The target is an HTH cro/C1-type domain-containing protein from Weeksella, and the sequence used may be just one domain of it. The site is mostly helical and rich in charged side chains.

Target sequence: MKESDKAKRLILFLEEVRLKKNMSRYRLSKLTGLPESTIKRTLDFMNEPLLSNFLKIADALEVKVSAEVLNEASNK

Starting antibody Fv: VH: QVQLVQSGAEVKKPGSSVKVSCKASGGNFNNMSIIWVRQAPGQGLEWMGRIVARFGPTNYAQKFQGRVTITADKSTTTAYMELSSLRSEDTAVYYCARHDYTSSHEGFDDWGQGTLVTVSS VL: DIQMTQSPSTLSASVGDRVTITCRASQSVDEALAWYQQKPGKAPKLLIYKASDLESGVPSRFSGSGSGTEFTLTISSLQPDDFATYYCQQLWYTRWTFGQGTKLEIK

Backbone model:
Amino acid sequence: MKESDKAKRLILFLEEVRLKKNMSRYRLSKLTGLPESTIKRTLDFMNEPLLSNFLKIADALEVKVSAEVLNEASNK
Amino acid sequence: QVQLVQSGAEVKKPGSSVKVSCKASGGNFNNMSIIWVRQAPGQGLEWMGRIVARFGPTNYAQKFQGRVTITADKSTTTAYMELSSLRSEDTAVYYCARHDYTSSHEGFDDWGQGTLVTVSS
Amino acid sequence: DIQMTQSPSTLSASVGDRVTITCRASQSVDEALAWYQQKPGKAPKLLIYKASDLESGVPSRFSGSGSGTEFTLTISSLQPDDFATYYCQQLWYTRWTFGQGTKLEIK
Repeated sequence: MKESDKAKRLILFLEEVRLKKNMSRYRLSKLTGLPESTIKRTLDFMNEPLLSNFLKIADALEVKVSAEVLNEASNK
Repeated sequence: QVQLVQSGAEVKKPGSSVKVSCKASGGNFNNMSIIWVRQAPGQGLEWMGRIVARFGPTNYAQKFQGRVTITADKSTTTAYMELSSLRSEDTAVYYCARHDYTSSHEGFDDWGQGTLVTVSS
Repeated sequence: DIQMTQSPSTLSASVGDRVTITCRASQSVDEALAWYQQKPGKAPKLLIYKASDLESGVPSRFSGSGSGTEFTLTISSLQPDDFATYYCQQLWYTRWTFGQGTKLEIK
């Protein structure tokens, strides 16, 4: 899977959380301090977003971001 | 331009259910939230709930939680509102409206023509 | 849920008058407020969104102002076509709510 496809899937996940909360992009802009145009470009994935913008959006949506080291699976 | 066309008027008995349809044409259905609003005779507008057409999440007004079900069919670009356990107080005109959830525009800019539902014995 | 309270409930005015209608929210809704016009037998029509932004095609005699909990809709010079019922609506919280309406009647 290409890195840009993973980034797009993470952005889609944030958009789905926002939609489940019935939170407007206007309200998200106010909560994050990001411009409405930045919110639109990010959530529409018009370009790859800055990591800092991704994290601000995640925080406003109360989404925890974490990472873990993958272990290589043995042949089964 | 987006056009919303609703199903025709209905007369229902107390205790039954009604399902009103709202067909969208024009625009991109996948960018729409379809909203349901009702208006009893001589009364104000009352928000019932909405669905995000592309992904399916719904939100309902507390008053209707447990009695209303809103669905969407992307293949026919049609949303549905079903209200169960009908009472005489549910007599109203039921409207659908749309909102582009991908914009910061905060308002319902296109509305259906309304569907009169009359609940009587 | 957030209560939206409009005043007055009914307003009588003459063509050419300047009129104002107010809307109060029980909690801050920031600027996430819309105004609608409705004539008998018709669906509502959006006039104002984001408290003060005029919807395309709406005459410039309509204007909105306010933020937080207090909002106004102003018609600068009333026309015959403006006799209708007006509703405010908040779109800040998950469950959107309308005001009870203000009927604008010819004097």

Numbering runs sequentially along each chain. Heavy-chain CDR-H2 lies against target Leu19 and Lys20, CDR-H3 reaches from target Arg18 to Lys40, and the light-chain loops meet target Asn22, Tyr26 and Arg27. All complexes here are modeled, and all binding outcomes are predictions drawn from them. Each design is compared with its parent, the best design up to that point.

## Design 1

Heavy-chain Thr102→Ile + light-chain Tyr93→Asp alters both CDR3 loops. The threonine's backbone hydrogen-bonds to target Arg25 and Lys40, while the tyrosine only grazes target Asn22 and Arg27. Predicted affinity decreases. The aspartate gains a salt bridge to Arg27, but the isoleucine loses the Lys40 bond, perhaps because a larger, nonpolar side chain sits poorly among these charges.

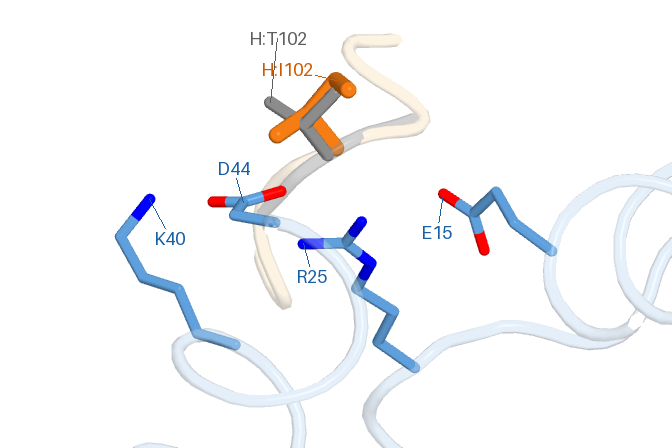
Heavy-chain Thr102→Ile near target Glu15, Arg25, Lys40 and Asp44, with the old side chain gray, the new one orange and target residues blue. Dashes in these pictures mark polar contacts in a single prediction; the description keeps to bonds found in a majority of the models.

## Design 2

Heavy-chain Pro57→Val replaces a CDR-H2 residue that packs against target Lys20. The design is superior by the score and becomes the parent. Valine keeps that packing, light-chain Asp30 settles against target Lys30, and heavy-chain Phe55 leaves target Leu12. Valine may preserve a nonpolar surface for the lysine's hydrocarbon stem while relaxing proline's backbone constraint.

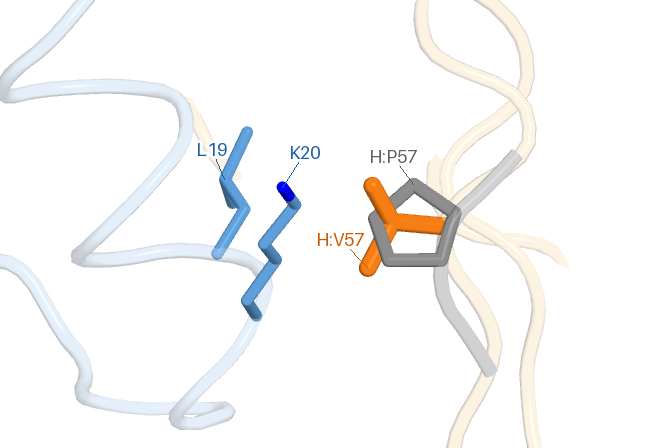
Heavy-chain Pro57→Val beside target Leu19 and Lys20.

## Design 3

Heavy-chain Phe55→Glu + light-chain Glu31→Pro replaces a ring lying on target Glu16 and Leu19, and a CDR-L1 hydrogen-bond partner of target Tyr26. Predicted affinity decreases sharply, and the model cannot place the antibody reliably. Either substitution could be responsible: glutamate would bring charge to a nonpolar contact beside another acid, and proline lacks a polar side chain.

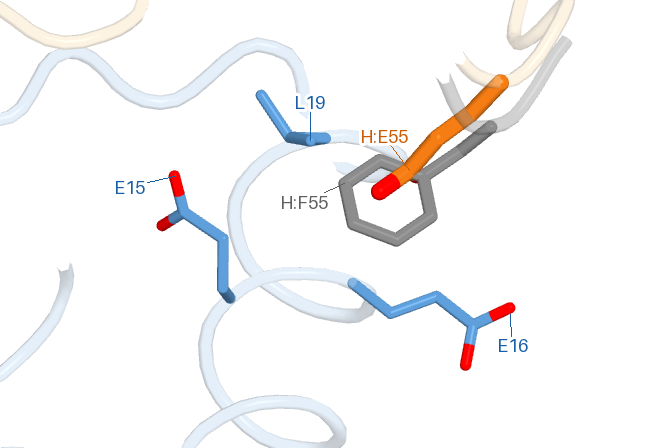
Heavy-chain Phe55→Glu with target Glu15, Glu16 and Leu19.

## Design 4

Heavy-chain Asn59→His changes a CDR-H2 residue that hydrogen-bonds to the backbone of target Lys20 and rests on target Asn22. The substitution is predicted to be deleterious. Histidine retains both contacts and adds packing on Lys20, so the contacts offer no explanation, though the ring may be a tight fit.

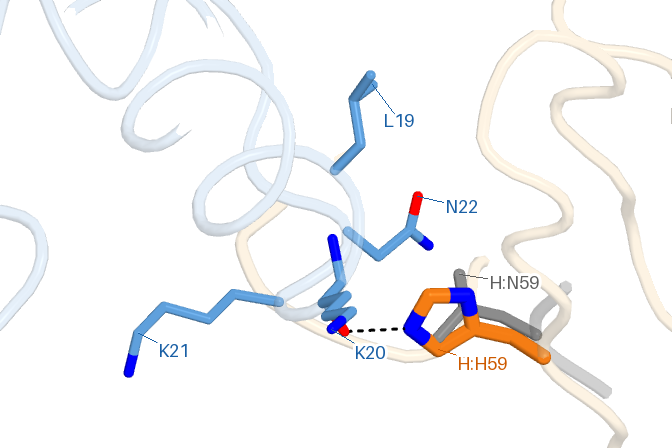
Heavy-chain Asn59→His with target Leu19, Lys20, Lys21 and Asn22.

## Design 5

Next comes heavy-chain Glu106→Tyr + light-chain Lys50→Asn. Both original residues lean on target Tyr26; the glutamate also hydrogen-bonds to target Ser24, and the CDR-L2 lysine forms a salt bridge with target Glu36. The pair is inferior by the score. The new tyrosine packs on Ser24 and Tyr26 and bonds to the latter's backbone, but the short, uncharged asparagine makes no lasting contact. The lost salt bridge is a plausible cost, although it is not tested separately.

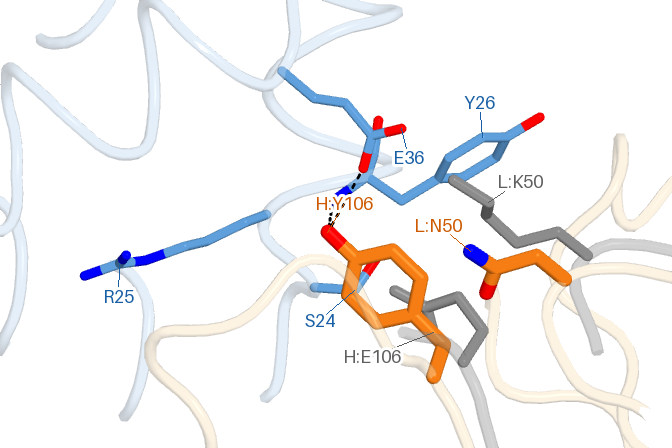
Heavy-chain Glu106→Tyr + light-chain Lys50→Asn around target Ser24, Arg25, Tyr26 and Glu36.

## Design 6

In heavy-chain Arg54→Val + Tyr101→Phe, the CDR-H2 arginine only brushes target Leu12, whereas the CDR-H3 tyrosine packs on target Leu19 and hydrogen-bonds through its backbone to target Arg18. The combination is predicted to be neutral, and the parent stays. Valine has no persistent contact, and phenylalanine reproduces both of tyrosine's, suggesting that the hydroxyl is dispensable.

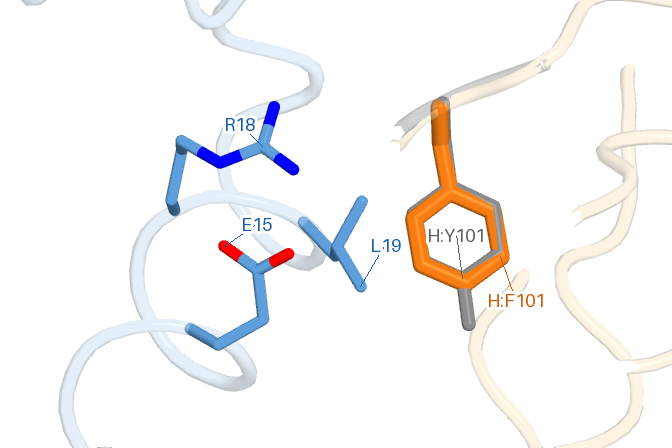
Heavy-chain Tyr101→Phe with target Glu15, Arg18 and Leu19.

## Design 7

Heavy-chain Tyr101→Leu + light-chain Tyr93→Trp changes the same neighbor of target Arg18 and Leu19, along with a residue in marginal contact with target Arg27. The design is far inferior by the score. Yet leucine keeps the old contacts and adds a backbone bond to target Arg25, while tryptophan remains marginal. These contacts neither account for the drop nor identify which substitution causes it.

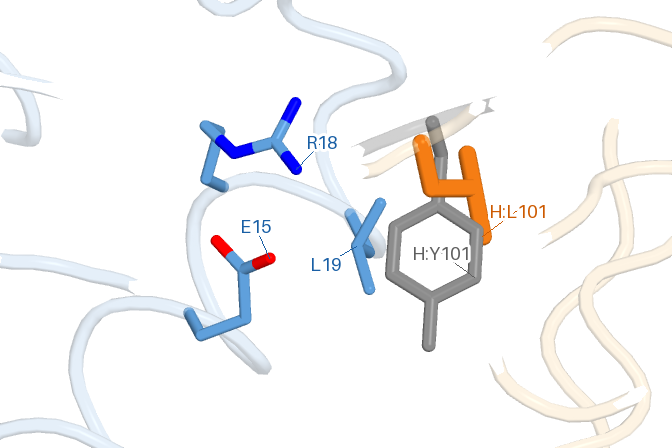
Heavy-chain Tyr101→Leu with target Glu15, Arg18 and Leu19.

## Design 8

Heavy-chain Tyr101→Trp + light-chain Ala32→Ile enlarges the residue on target Leu19 and a CDR-L1 residue against target Tyr26. Predicted affinity decreases. Both keep their contacts, but heavy-chain Thr102 and Ser104 lose their bonds to target Lys40 and Glu36, respectively, and heavy-chain Glu106 slips off Tyr26. Added bulk at either position may displace CDR-H3.

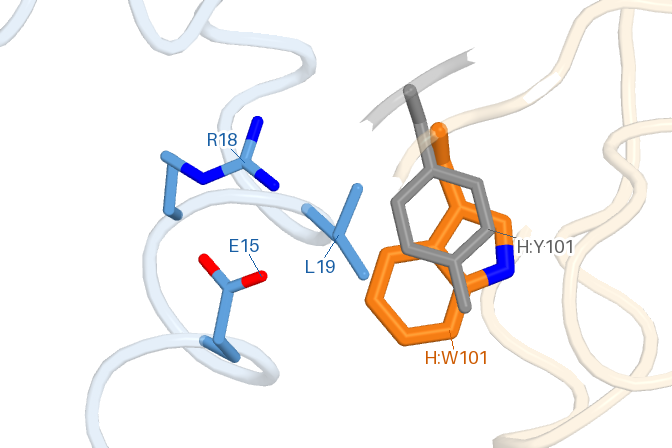
Heavy-chain Tyr101→Trp with target Glu15, Arg18 and Leu19.

## Design 9

Heavy-chain Tyr101→Thr, on its own, removes the ring from beside target Arg18 and Leu19. Predicted affinity is essentially unchanged, so the parent is kept. Threonine still packs on Leu19, and its backbone bonds to both Arg18 and target Arg25. The position apparently needs no aromatic ring, which means that ring loss alone is unlikely to explain design 7.

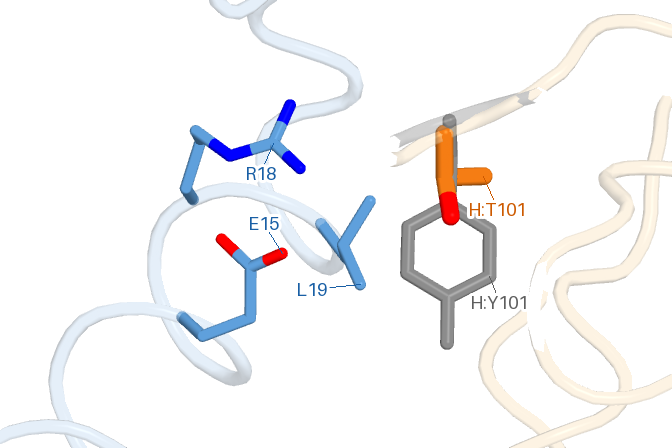
Heavy-chain Tyr101→Thr with target Glu15, Arg18 and Leu19.

## Design 10

Heavy-chain Asn59→Tyr revisits the amide that touches target Asn22 and bonds to the backbone of target Lys20. This is predicted to be strongly deleterious, and no dependable binding arrangement emerges. Since histidine costs something and the larger tyrosine much more, space here is probably limited.

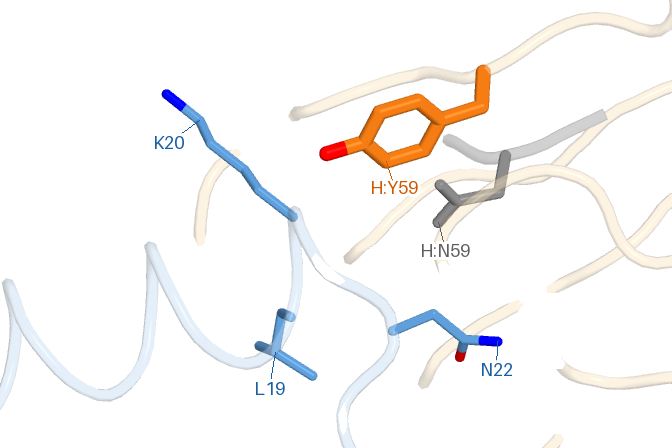
Heavy-chain Asn59→Tyr with target Leu19, Lys20 and Asn22.

## Design 11

Heavy-chain Arg54→Glu + Thr102→Ile reverses a charge at the fringe near target Leu12 and replaces the backbone partner of target Arg25 and Lys40. The result is inferior by the score. Glutamate finds no regular partner, and isoleucine again loses the Lys40 bond. That echo of design 1 casts suspicion on isoleucine, though it never appears alone.

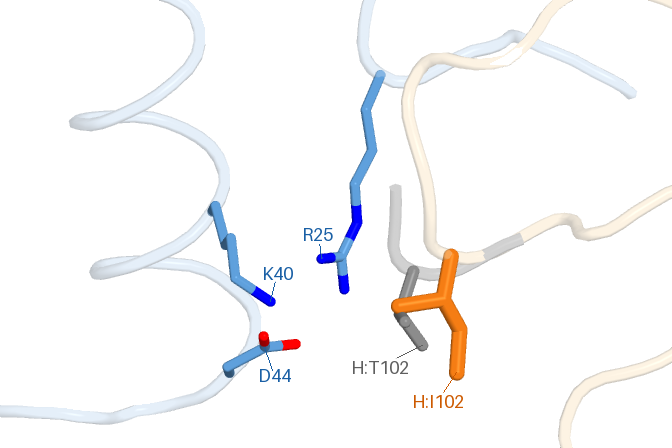
Heavy-chain Thr102→Ile with target Arg25, Lys40 and Asp44.

## Design 12

Heavy-chain Arg50→His + Ser103→Gln spans CDR-H2 and CDR-H3. The arginine hydrogen-bonds to the backbone of target Leu19 and both bonds to and packs on target Asn22; the serine just skims target Arg25. Predicted affinity increases, making this the new parent.

Histidine keeps only the Asn22 bond, and heavy-chain Asn59 switches from the backbone of target Lys20 to that of Leu19. Glutamine lightly touches Arg25 and target Lys40, and heavy-chain Ser104 gains a main-chain hydrogen bond with target Tyr26. A better-seated CDR-H3 may contribute, but this comparison cannot divide the credit.

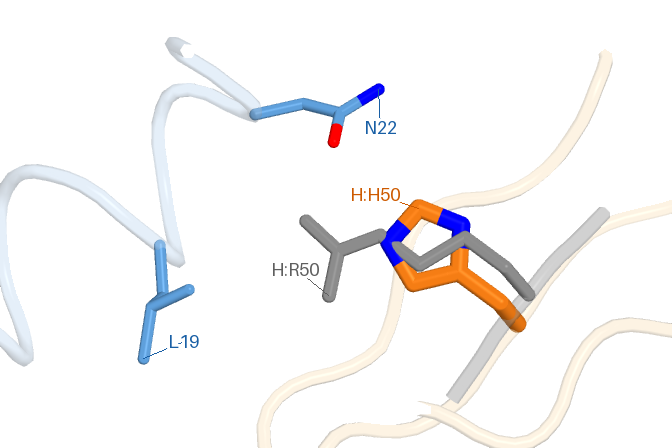
Heavy-chain Arg50→His with target Leu19 and Asn22.

## Design 13

Heavy-chain His50→Arg + Ala53→Pro reverts the residue bonded to target Asn22 and alters a CDR-H2 position with no consistent target contact. The pair is predicted to be beneficial and is carried forward with heavy-chain Val57 and Gln103. Arginine recovers its Asn22 packing and its bond to the backbone of target Leu19, and heavy-chain Asn59 returns to target Lys20. Proline stays clear of the target but could stiffen the loop, so either substitution may be helping.

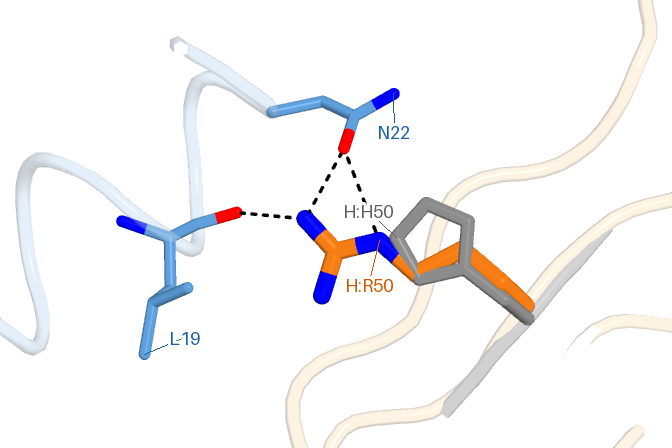
Heavy-chain His50→Arg with target Leu19 and Asn22.

## Design 14

Light-chain Tyr93→Asp now appears alone, replacing a slight contact with target Arg27. It is predicted to be neutral and is not retained. Aspartate only grazes Arg27 and target Asn22, without the salt bridge of design 1, while light-chain Asp30, Glu31 and Thr94 each lose a polar contact. The outcome fits a peripheral position and further implicates isoleucine in design 1, although the parents differ.

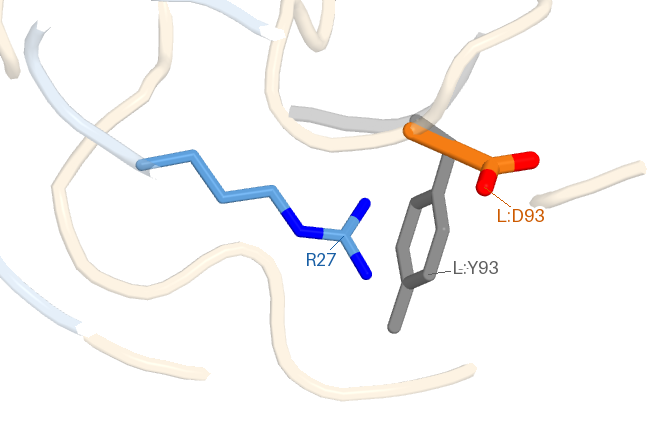
Light-chain Tyr93→Asp beside target Arg27.

## Design 15

Heavy-chain Gln103→Ser restores the starting residue where glutamine lightly touches target Arg25 and Lys40. Predicted affinity decreases. Serine reaches only Arg25, and heavy-chain Tyr101 loses packing against target Glu15. This isolates a contribution from glutamine in this parent, and with such faint direct contacts it may act by positioning CDR-H3.

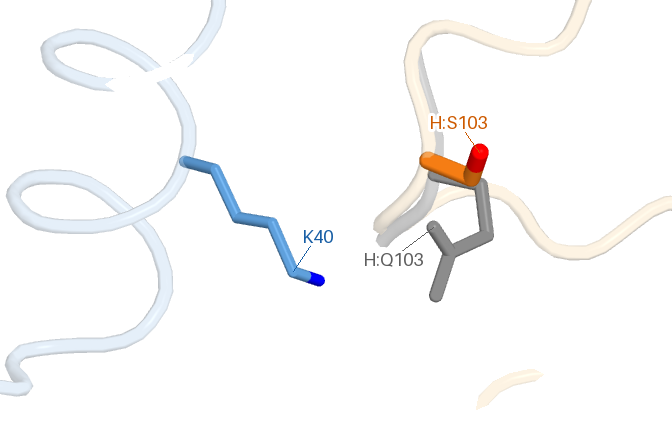
Heavy-chain Gln103→Ser beside target Lys40.

## Design 16

Heavy-chain Asn31→Arg + light-chain Tyr93→Asp combines a CDR-H1 position lacking stable target contact with the one at the edge of target Arg27. The design is level with the parent by the score and is not adopted. Arginine brings a like charge near target Lys40, aspartate scarcely reaches Arg27, and light-chain Asp30 loses its salt bridge to target Lys30. Both positions seem peripheral enough to tolerate these charges.

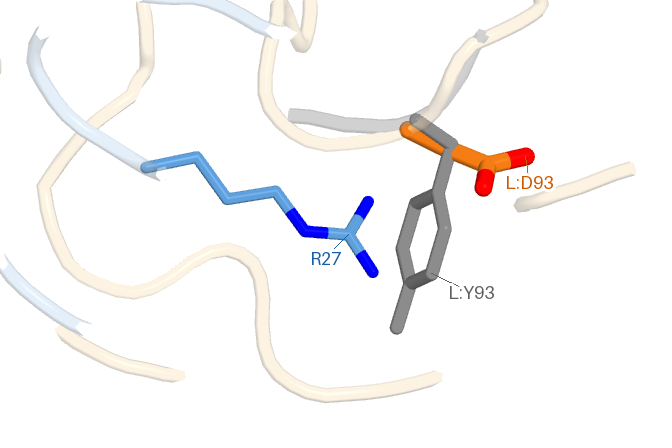
Light-chain Tyr93→Asp beside target Arg27.

## What the predictions favor

The best overall is design 13, which carries heavy-chain Ala53→Pro + Pro57→Val + Ser103→Gln. It is far superior to the start by the score, and its interface is modeled with confidence.

Final sequence: VH: QVQLVQSGAEVKKPGSSVKVSCKASGGNFNNMSIIWVRQAPGQGLEWMGRIVPRFGVTNYAQKFQGRVTITADKSTTTAYMELSSLRSEDTAVYYCARHDYTQSHEGFDDWGQGTLVTVSS VL: DIQMTQSPSTLSASVGDRVTITCRASQSVDEALAWYQQKPGKAPKLLIYKASDLESGVPSRFSGSGSGTEFTLTISSLQPDDFATYYCQQLWYTRWTFGQGTKLEIK

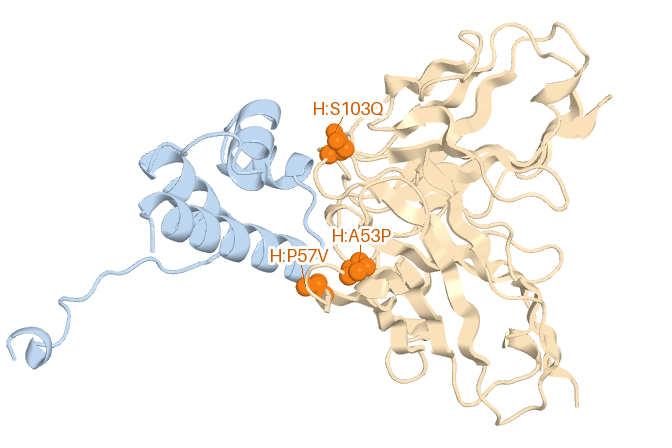
The final complex, with the target pale blue, the binder pale orange and side chains that differ from the start as orange spheres.

Around target Leu19 and Lys20, the predictions favor nonpolar packing from heavy-chain Val52, Phe55 and Val57, with a compact amide at heavy-chain 59. Heavy-chain Arg50 bonds to the target's Leu19 backbone and Asn22, although histidine is also accommodated. CDR-H3 works largely through its backbone, with small polar residues at heavy-chain 102 and 104 and glutamine preferred to serine at 103. Heavy-chain 101 accepts either tyrosine or threonine, and apparently phenylalanine.

On the light-chain side, Trp92 covers target Tyr26, Arg27 and Lys30, while Thr94 and Trp96 meet target Asn22. Light-chain Glu31 hydrogen-bonds to Tyr26, and light-chain Lys50 and Asp30 complement the charges of target Glu36 and Lys30, respectively. These roles rest mainly on modeled contacts.

The clearest thing to avoid is a ring at heavy-chain 59. Paired substitutions also argue, less firmly, against isoleucine at heavy-chain 102, an acid at heavy-chain 55, proline at light-chain 31, loss of the light-chain Lys50 charge, and extra bulk at heavy-chain 101 or light-chain 32. Heavy-chain Leu101 with light-chain Trp93 is strongly disfavored as well, despite keeping the old contacts.